# A Nanobody Against RecX: Reading an Arginine-Rich Face

One glutamate stands out on this face of RecX: it is an acid in a neighborhood crowded with arginines. Nearby, a phenylalanine and an alanine offer a greasy patch, so a binder here has both charge and oil to work with. The target is the regulatory protein RecX from a Prevotellaceae bacterium, possibly a single domain of it, and the binder is a nanobody.

Everything below is computed, not measured: a model predicts each interface and judges from it how binding should change.

Target sequence: MKSNDFESLYRRAGAYCARRETCRGDLEKKFRAADIDPDLIDRVLQRLEDEKFIDEQRYARAFVHDKAAFARWGRIKIRNALRLKGISRENIAIALEEEIDEKTYRQTLRDLLAAKLRTLKFDPSDRRATYLAAQKLARFAASRGFEAEAVFSEIDHLSAL

Starting nanobody: QVQLQESGGGLVQPGGSLRLSCSASGSTFIFSAMGWYRQALGKQRELVANIRYNGYTYYIDSVKGRFTISRDNAKNMVYLQMNSLKPEDTAVYFCNALLYYLDSDDDDYDYWGQGTQVTVSS

Backbone model:
Amino acid sequence: MKSNDFESLYRRAGAYCARRETCRGDLEKKFRAADIDPDLIDRVLQRLEDEKFIDEQRYARAFVHDKAAFARWGRIKIRNALRLKGISRENIAIALEEEIDEKTYRQTLRDLLAAKLRTLKFDPSDRRATYLAAQKLARFAASRGFEAEAVFSEIDHLSAL
Amino acid sequence: QVQLQESGGGLVQPGGSLRLSCSASGSTFIFSAMGWYRQALGKQRELVANIRYNGYTYYIDSVKGRFTISRDNAKNMVYLQMNSLKPEDTAVYFCNALLYYLDSDDDDYDYWGQGTQVTVSS
Repeated sequence: MKSNDFESLYRRAGAYCARRETCRGDLEKKFRAADIDPDLIDRVLQRLEDEKFIDEQRYARAFVHDKAAFARWGRIKIRNALRLKGISRENIAIALEEEIDEKTYRQTLRDLLAAKLRTLKFDPSDRRATYLAAQKLARFAASRGFEAEAVFSEIDHLSAL
Repeated sequence: QVQLQESGGGLVQPGGSLRLSCSASGSTFIFSAMGWYRQALGKQRELVANIRYNGYTYYIDSVKGRFTISRDNAKNMVYLQMNSLKPEDTAVYFCNALLYYLDSDDDDYDYWGQGTQVTVSS
């Protein structure tokens, strides 16, 4: 592999990593999509990790923070996305524990459920319609990755149901 | 609407120091990254230093050990302490704030200040 090819890719990748947190898996995908030689990809990725341009635990923590705070995802969705990126089970668990405040997490879920409830049209005096509305809320929260126990607990506290 | 305002530029002798400051107004959220770019006469704008919300920093080789970037997330401020200044550091320095969401199809949002002149001349 030519030295100039390595240096060029390394410099470009380093500049990218300087501005954006990324992980090995995502960066490898970008390089493969650009039809870059696999041996060159591996050498550059290893150098980037060695020099801490990429770091699995740092990425996992940034991802959890970003998705919990801004995308308002539940833990299940966050965990699954990180696993698809090849992040280790241990680093995922640490990131979820350190970056999610339980009080804030539950408030986010309650706010999401309350807002979703306001969009539903149903007869609150009809037991079947009320039951179906609760099911719609549960499916909505589950699709955002919230744990079933938390979801049902918060639905039970909604007075309109 | 986000607005970035730089301050702290000026004329200084070689070996001197300057501290650049940049405040971001019109925002209620923490930017993913904030940084400093510079553009010398006749050259392209280049990254100088970058700092992420979690404190991770990056510097180009020519400024390592001489420049220190820091940020205050609560005040939406970013700072660049420039020591041991050299004539080749002469440029307009621009503050940048970057907002993005990890693993998202949404475009990044870049915000730029108007720049502050730094001149290192004997």

Residue numbers simply count along each chain. The glutamate is Glu21, and the greasy patch includes Ala62 and Phe63. The binder reaches them mainly through its second and third loops, CDR2 and CDR3. Each mutant below is built on the incumbent, the best design so far.

## Arg52Val/Tyr100Arg

Arg52, in CDR2, forms a salt bridge with target Glu21 and hydrogen-bonds to the backbone of Cys17. Tyr100, in CDR3, lies against Arg20 and hydrogen-bonds to the backbone of Glu21. Arg52Val/Tyr100Arg is predicted to weaken binding greatly, so the incumbent stays. The model gives no reliable placement for the new side chains. Valine is small and uncharged, so it may replace neither the packing nor the salt bridge at Glu21.

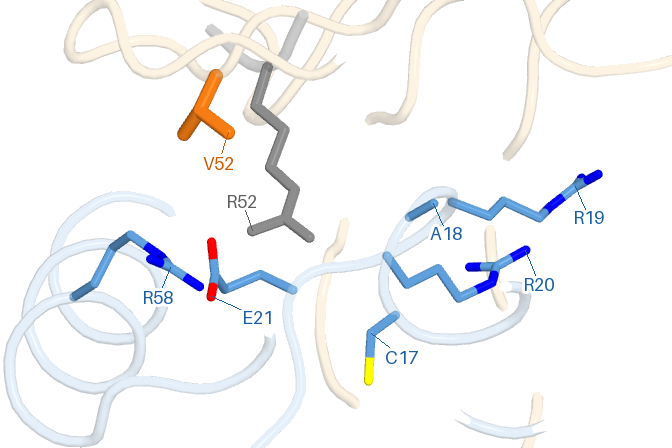
Arg52Val, with the old side chain in gray, the new one in orange and target residues, including Cys17, Glu21 and Arg58, in blue. Here and below, any dashes link polar atoms that lie close in one sampled model; the description keeps to bonds found in a majority of the models.

## Tyr56Arg/Tyr58Arg/Leu98Glu/Tyr101Asn

Two CDR2 tyrosines change here: Tyr56 lies against target Arg58, and Tyr58 covers Ala18 and Phe53. In CDR3, Leu98 rests on Arg19 and Tyr101 on Asp66 and Phe70. Introduced into this binder, the four replacements are a predicted setback for binding, and none is kept. The new contacts can't be read with confidence. Two added arginines close to Lys52 and Arg58 probably meet charge repulsion.

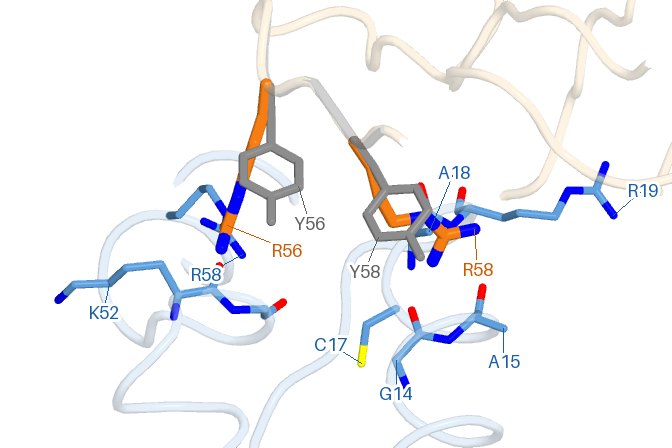
Tyr56Arg and Tyr58Arg laid onto the earlier design's pose, near target Ala18, Lys52, Phe53 and Arg58.

## Asn50Gln/Tyr53His/Leu102Ile/Asp108Tyr

In CDR2, Asn50 hydrogen-bonds to the backbone of target Ala18, and Tyr53 lies on His65. In CDR3, Leu102 fills the patch formed by Tyr59, Ala62 and Phe63, while Asp108 forms a salt bridge with Arg20. Once all four replacements are made, the binder is expected to grip the target more loosely than the incumbent does, which remains in place. The mutant's interface is too uncertain to describe. Losing the negative charge opposite Arg20 is one likely cost.

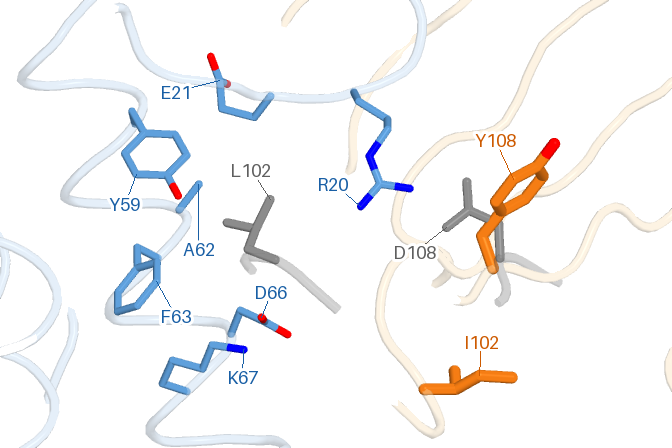
Leu102Ile and Asp108Tyr laid onto the earlier design's pose, near target Arg20, Tyr59, Ala62 and Phe63.

## Arg52Lys/Tyr56Asp/Tyr58Phe/Tyr101Leu

Arg52 returns, this time becoming another positively charged residue. Tyr56, Tyr58 and Tyr101 still hold their places against target Arg58, Phe53 and Phe70 respectively. The combination is predicted to weaken binding greatly, and the incumbent survives. No trustworthy new contacts emerge. Aspartate has no aromatic ring to lay against Arg58, which may be part of the loss.

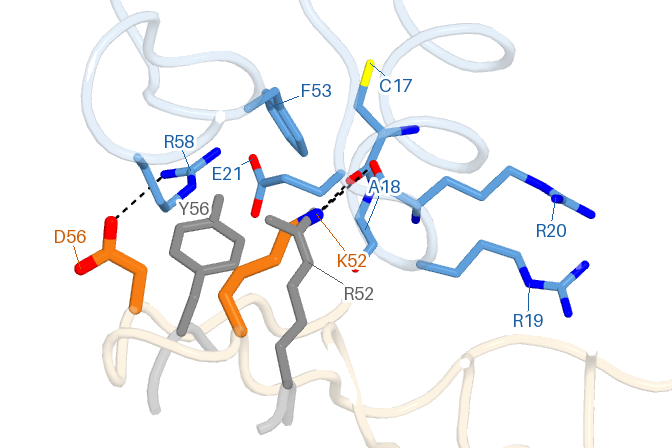
Arg52Lys and Tyr56Asp, near target Cys17, Glu21, Phe53 and Arg58.

## Leu98Gln/Asp103Glu

Leu98 rests on target Arg19. Asp103, further along CDR3, forms a salt bridge with Lys85 and touches Phe63. Introduced into this binder, Leu98Gln/Asp103Glu is a predicted setback for binding, and neither replacement is carried forward. The model is unsure where the new side chains go. Glutamate keeps aspartate's charge, so charge alone doesn't explain the result.

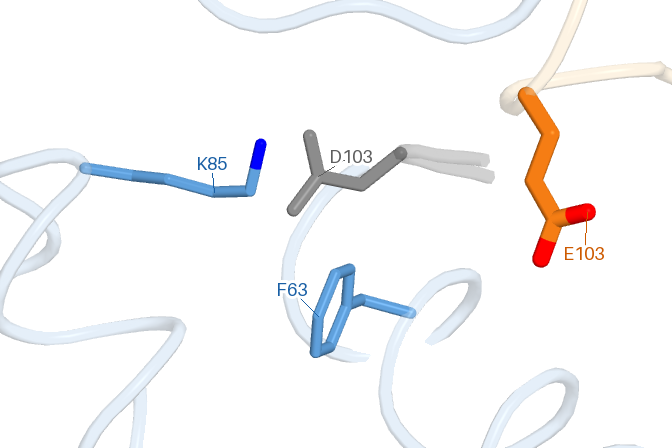
Asp103Glu laid onto the earlier design's pose, near target Phe63 and Lys85.

## Tyr100Gln/Tyr101Thr

These CDR3 neighbors point to different places: Tyr100 to target Arg20 and Glu21, Tyr101 to Asp66 and Phe70. With both replaced, the binder is expected to grip the target more loosely than the incumbent does, so both tyrosines stay. The new contacts remain unresolved. Threonine is much smaller than tyrosine and probably covers less of Phe70.

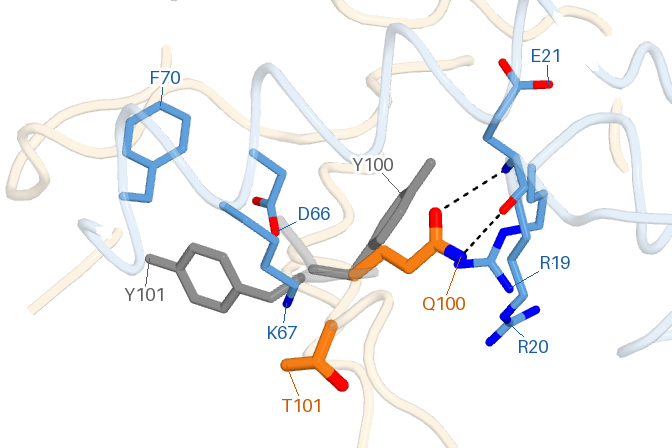
Tyr100Gln and Tyr101Thr, near target Arg20, Glu21, Asp66 and Phe70.

## Arg52His/Tyr53Asn/Tyr100Asp/Leu102Trp

This mutant alters the Glu21 salt bridge (Arg52), the contact with target His65 (Tyr53), the one with Arg20 (Tyr100) and the greasy patch (Leu102). Together the four replacements are predicted to weaken binding greatly, and the incumbent is unchanged. Its interface can't be modelled reliably. Aspartate at position 100 puts a negative charge near Glu21, where repulsion is likely.

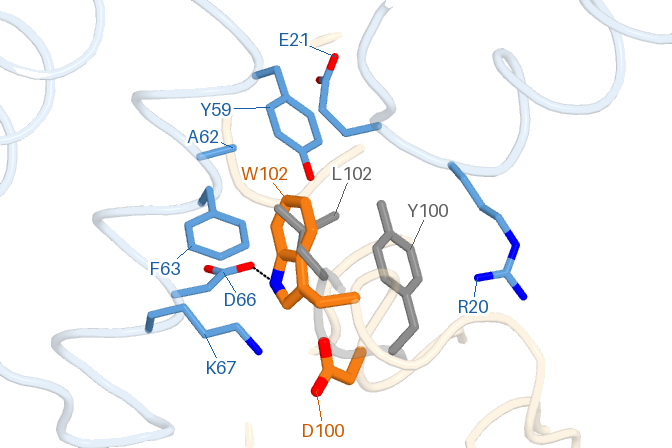
Leu102Trp and Tyr100Asp, near target Glu21, Ala62, Phe63 and Asp66.

## Ala33Gly/Tyr56Trp

Ala33, in CDR1, only grazes target Arg19. Tyr56 lies against Arg58 and hydrogen-bonds to the backbone of Lys52. Introduced into this binder, Ala33Gly/Tyr56Trp is a predicted improvement for binding, and both replacements join the incumbent. Trp56 gives up the hydrogen bond but now reaches Ala18 and Phe53 as well as Arg58. Gly33 makes no lasting contact, and the backbone of Tyr101 gains a hydrogen bond to Arg20. Tryptophan's larger aromatic surface probably helps, though the two replacements weren't separated.

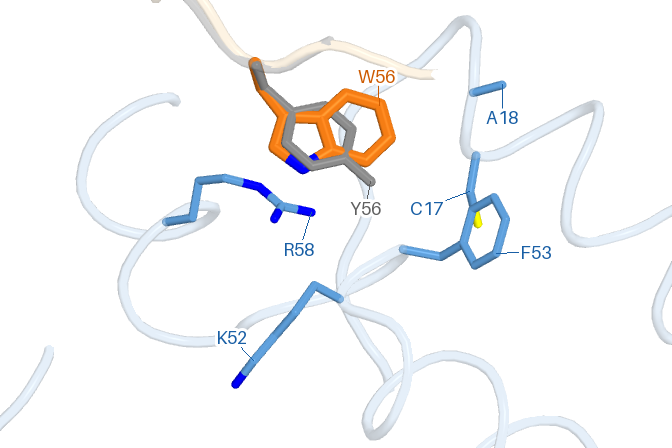
Tyr56Trp, near target Ala18, Lys52, Phe53 and Arg58.

## Tyr58Phe/Tyr100Glu/Leu102Asn

Tyr58 still covers target Ala18 and Phe53, Tyr100 meets Arg20 and Glu21, and Leu102 fills the greasy patch. Once these are replaced, the binder is expected to grip the target far more loosely than the incumbent does, and all three changes are dropped. The model offers no dependable view of the new contacts. Asparagine is polar, so it probably suits the surface around Ala62 and Phe63 poorly.

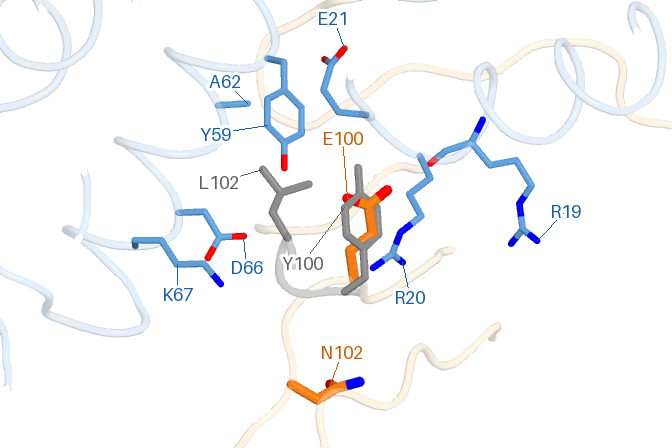
Leu102Asn and Tyr100Glu laid onto the earlier design's pose, near target Arg20, Glu21, Ala62 and Asp66.

## Arg52Leu/Trp56Phe/Leu102Phe

Arg52 bridges to target Glu21, Trp56 spans Ala18, Phe53 and Arg58, and Leu102 sits in the greasy patch. This combination is predicted to have almost no effect on binding, and the incumbent is retained. Leu52 loses the salt bridge but still lies against Arg19 and Glu21. Phe56 swaps Ala18 for Lys52, and Phe102 keeps all of leucine's contacts. Elsewhere, Phe29 reaches Phe70, Tyr53 reaches Ala62 and Asn54 hydrogen-bonds to Glu21. These gains may offset the lost charge pairing.

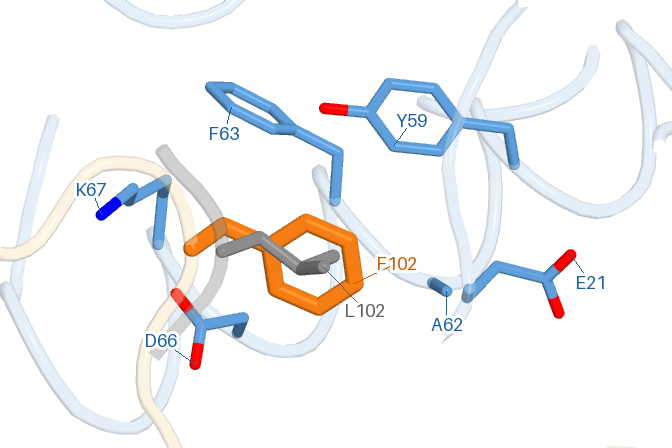
Leu102Phe, near target Glu21, Tyr59, Ala62 and Phe63.

## Ile30Leu/Leu98Gln/Tyr100Arg/Ser104Tyr

Ile30, in CDR1, has no steady contact, and Ser104, in CDR3, just brushes target Arg20. Leu98 rests on Arg19, and Tyr100 meets Arg20 and Glu21. Introduced into this binder, the set is a predicted improvement for binding, and all four replacements are carried forward. The whole binder shifts. Gln98 hydrogen-bonds to the backbone of Arg19, the backbone of Arg100 to Asp66, and Arg52, Tyr53 and Asn54 now lie against Arg58. Tyr37 loses its hydrogen bond to Arg19. Glutamine's polar side chain may help by forming a bond that leucine can't, but the shift prevents firm credit.

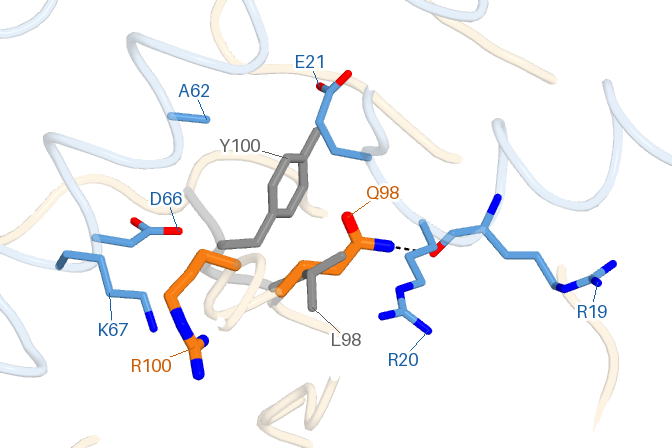
Tyr100Arg and Leu98Gln, with the old binder laid onto the new pose, near target Arg19, Glu21 and Asp66.

## Leu30Met/Arg100Met/Leu102Pro

In the shifted pose, Leu30 grazes target His65, Arg100 holds Asp66 through its backbone, and Leu102 touches only Lys67. With these three replaced, the binder is expected to grip the target more tightly than the incumbent does, and the trio is kept. Met100 now fills the patch of Tyr59, Ala62 and Phe63 that Leu102 once occupied, and its backbone still bonds to Asp66. Met30 settles on His65, Pro102 makes only slight contact, and Asp110 gains a salt bridge with Arg20. Methionine's nonpolar side chain probably suits the patch better than charged arginine.

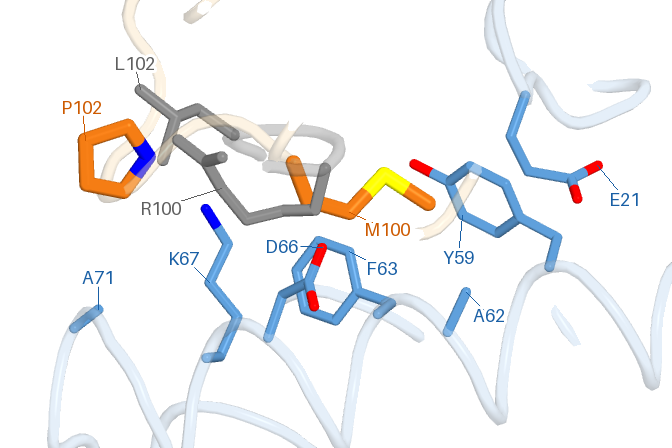
Arg100Met and Leu102Pro, near target Tyr59, Ala62, Phe63 and Lys67.

## Met30Leu/Met100Arg

Both methionines revert here, while Pro102 remains. Met30 covers target His65, and Met100 fills the greasy patch. The double replacement is predicted to weaken binding greatly, and the methionines stay. The resulting contacts are unclear. Arginine's charge is probably a poor match for the surface around Ala62 and Phe63.

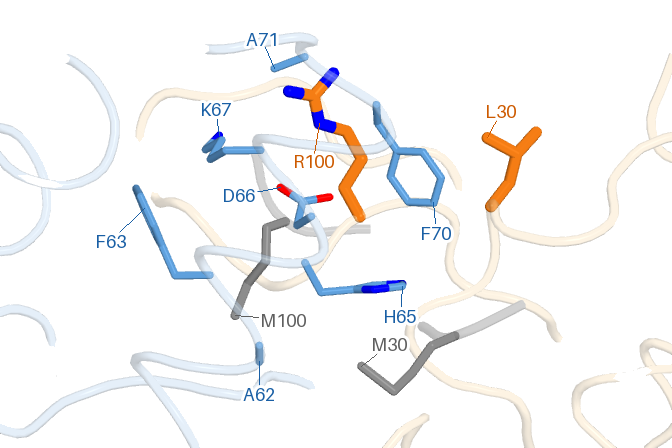
Met100Arg and Met30Leu, near target Ala62, Phe63, His65 and Asp66.

## Tyr53Gln/Met100Trp

Since the shift, Tyr53 lies against target Arg61 and Ala62, beside the patch that Met100 fills. Introduced into this binder, Tyr53Gln/Met100Trp is a large predicted setback for binding, and the incumbent holds. No firm picture of the new interface is available. Tryptophan is nonpolar like methionine, so its bulk may be the difficulty.

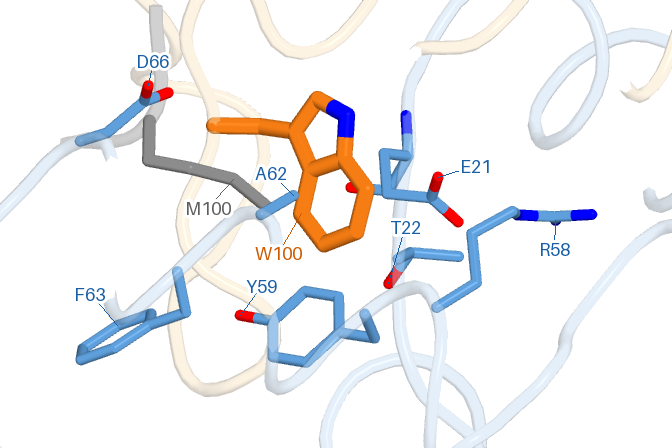
Met100Trp laid onto the earlier design's pose, near target Glu21, Tyr59, Ala62 and Phe63.

## Met30Leu/Tyr58Val

Met30 covers target His65 and also bonds to it through its backbone. Tyr58 lies over Ala18 and Phe53. With both replaced, the binder is expected to grip the target far more loosely than the incumbent does, so neither change is adopted. The new contacts stay undefined. Valine lacks the aromatic ring that tyrosine sets against Phe53, a plausible cause.

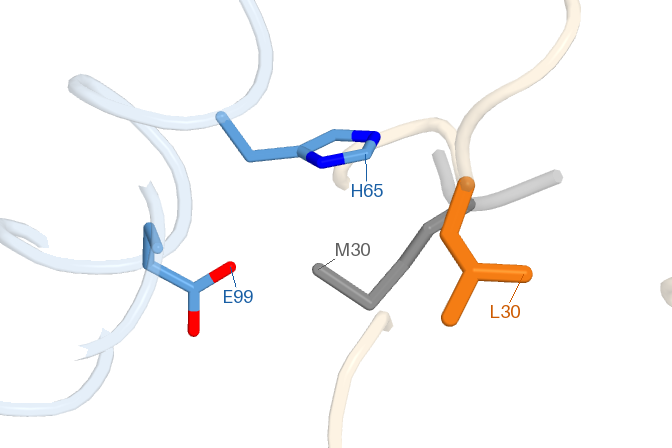
Met30Leu, near target His65 and Glu99.

## Met30Leu/Arg52Thr/Asn54Leu

Alongside Met30, this mutant changes Arg52, which bridges to target Glu21, and Asn54, which lies against Arg58. The three replacements are predicted to weaken binding greatly, and all are rejected. The model can't place them securely. Threonine is short and uncharged, so it probably can't make up for arginine's contacts with Glu21.

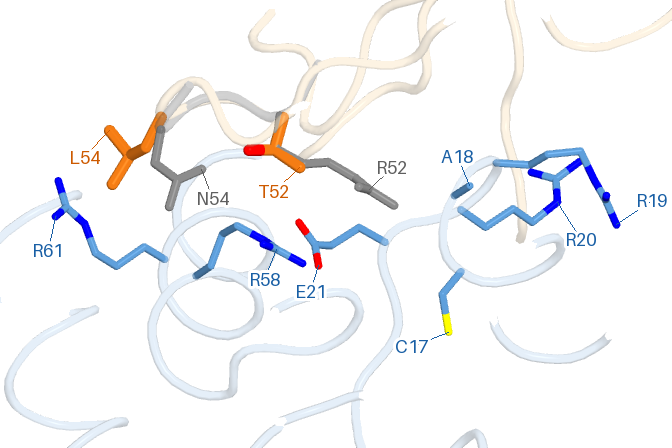
Arg52Thr and Asn54Leu laid onto the earlier design's pose, near target Cys17, Glu21, Arg58 and Arg61.

## The final design

The last incumbent is the overall best, predicted to bind far better than the starting nanobody, though its modelled interface earns only moderate confidence. It carries Ile30Met, Ala33Gly, Tyr56Trp, Leu98Gln, Tyr100Met, Leu102Pro and Ser104Tyr.

Final nanobody: QVQLQESGGGLVQPGGSLRLSCSASGSTFMFSGMGWYRQALGKQRELVANIRYNGWTYYIDSVKGRFTISRDNAKNMVYLQMNSLKPEDTAVYFCNAQLMYPDYDDDDYDYWGQGTQVTVSS

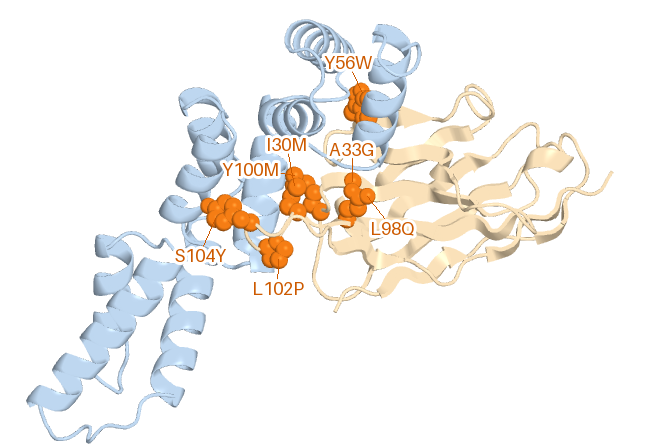
The whole final complex, with the target in pale blue, the binder in pale orange and the side chains that differ from the start as orange spheres.

## What this target wants from a binder

The predictions favor a nonpolar CDR3 side chain against Tyr59, Ala62 and Phe63. Leu102 fills that role at first, with Phe102 about as good in its combination, and Met100 takes over after the shift. Acids at position 100 appear only in much weaker mutants. Arg100 is tied to its setting: it belongs to one improved set, but to a much weaker mutant once Met100 is in place.

In CDR2, they favor an aromatic residue at 56, where tryptophan, tyrosine and phenylalanine all appear in competitive designs, and tyrosine at 58, where every mutant that changes it loses. Arg52 suits Glu21, yet leucine held level in one combination, so the salt bridge looks useful rather than proven essential. Gln98 and Asp110 offer polar partners for Arg19 and Arg20, and Met30 covers His65.

What to avoid is extra positive charge beside Lys52 and Arg58, negative charge near Glu21, and polar or oversized side chains in the greasy patch. Most replacements were tested in company, so these are leanings for each position, not verdicts.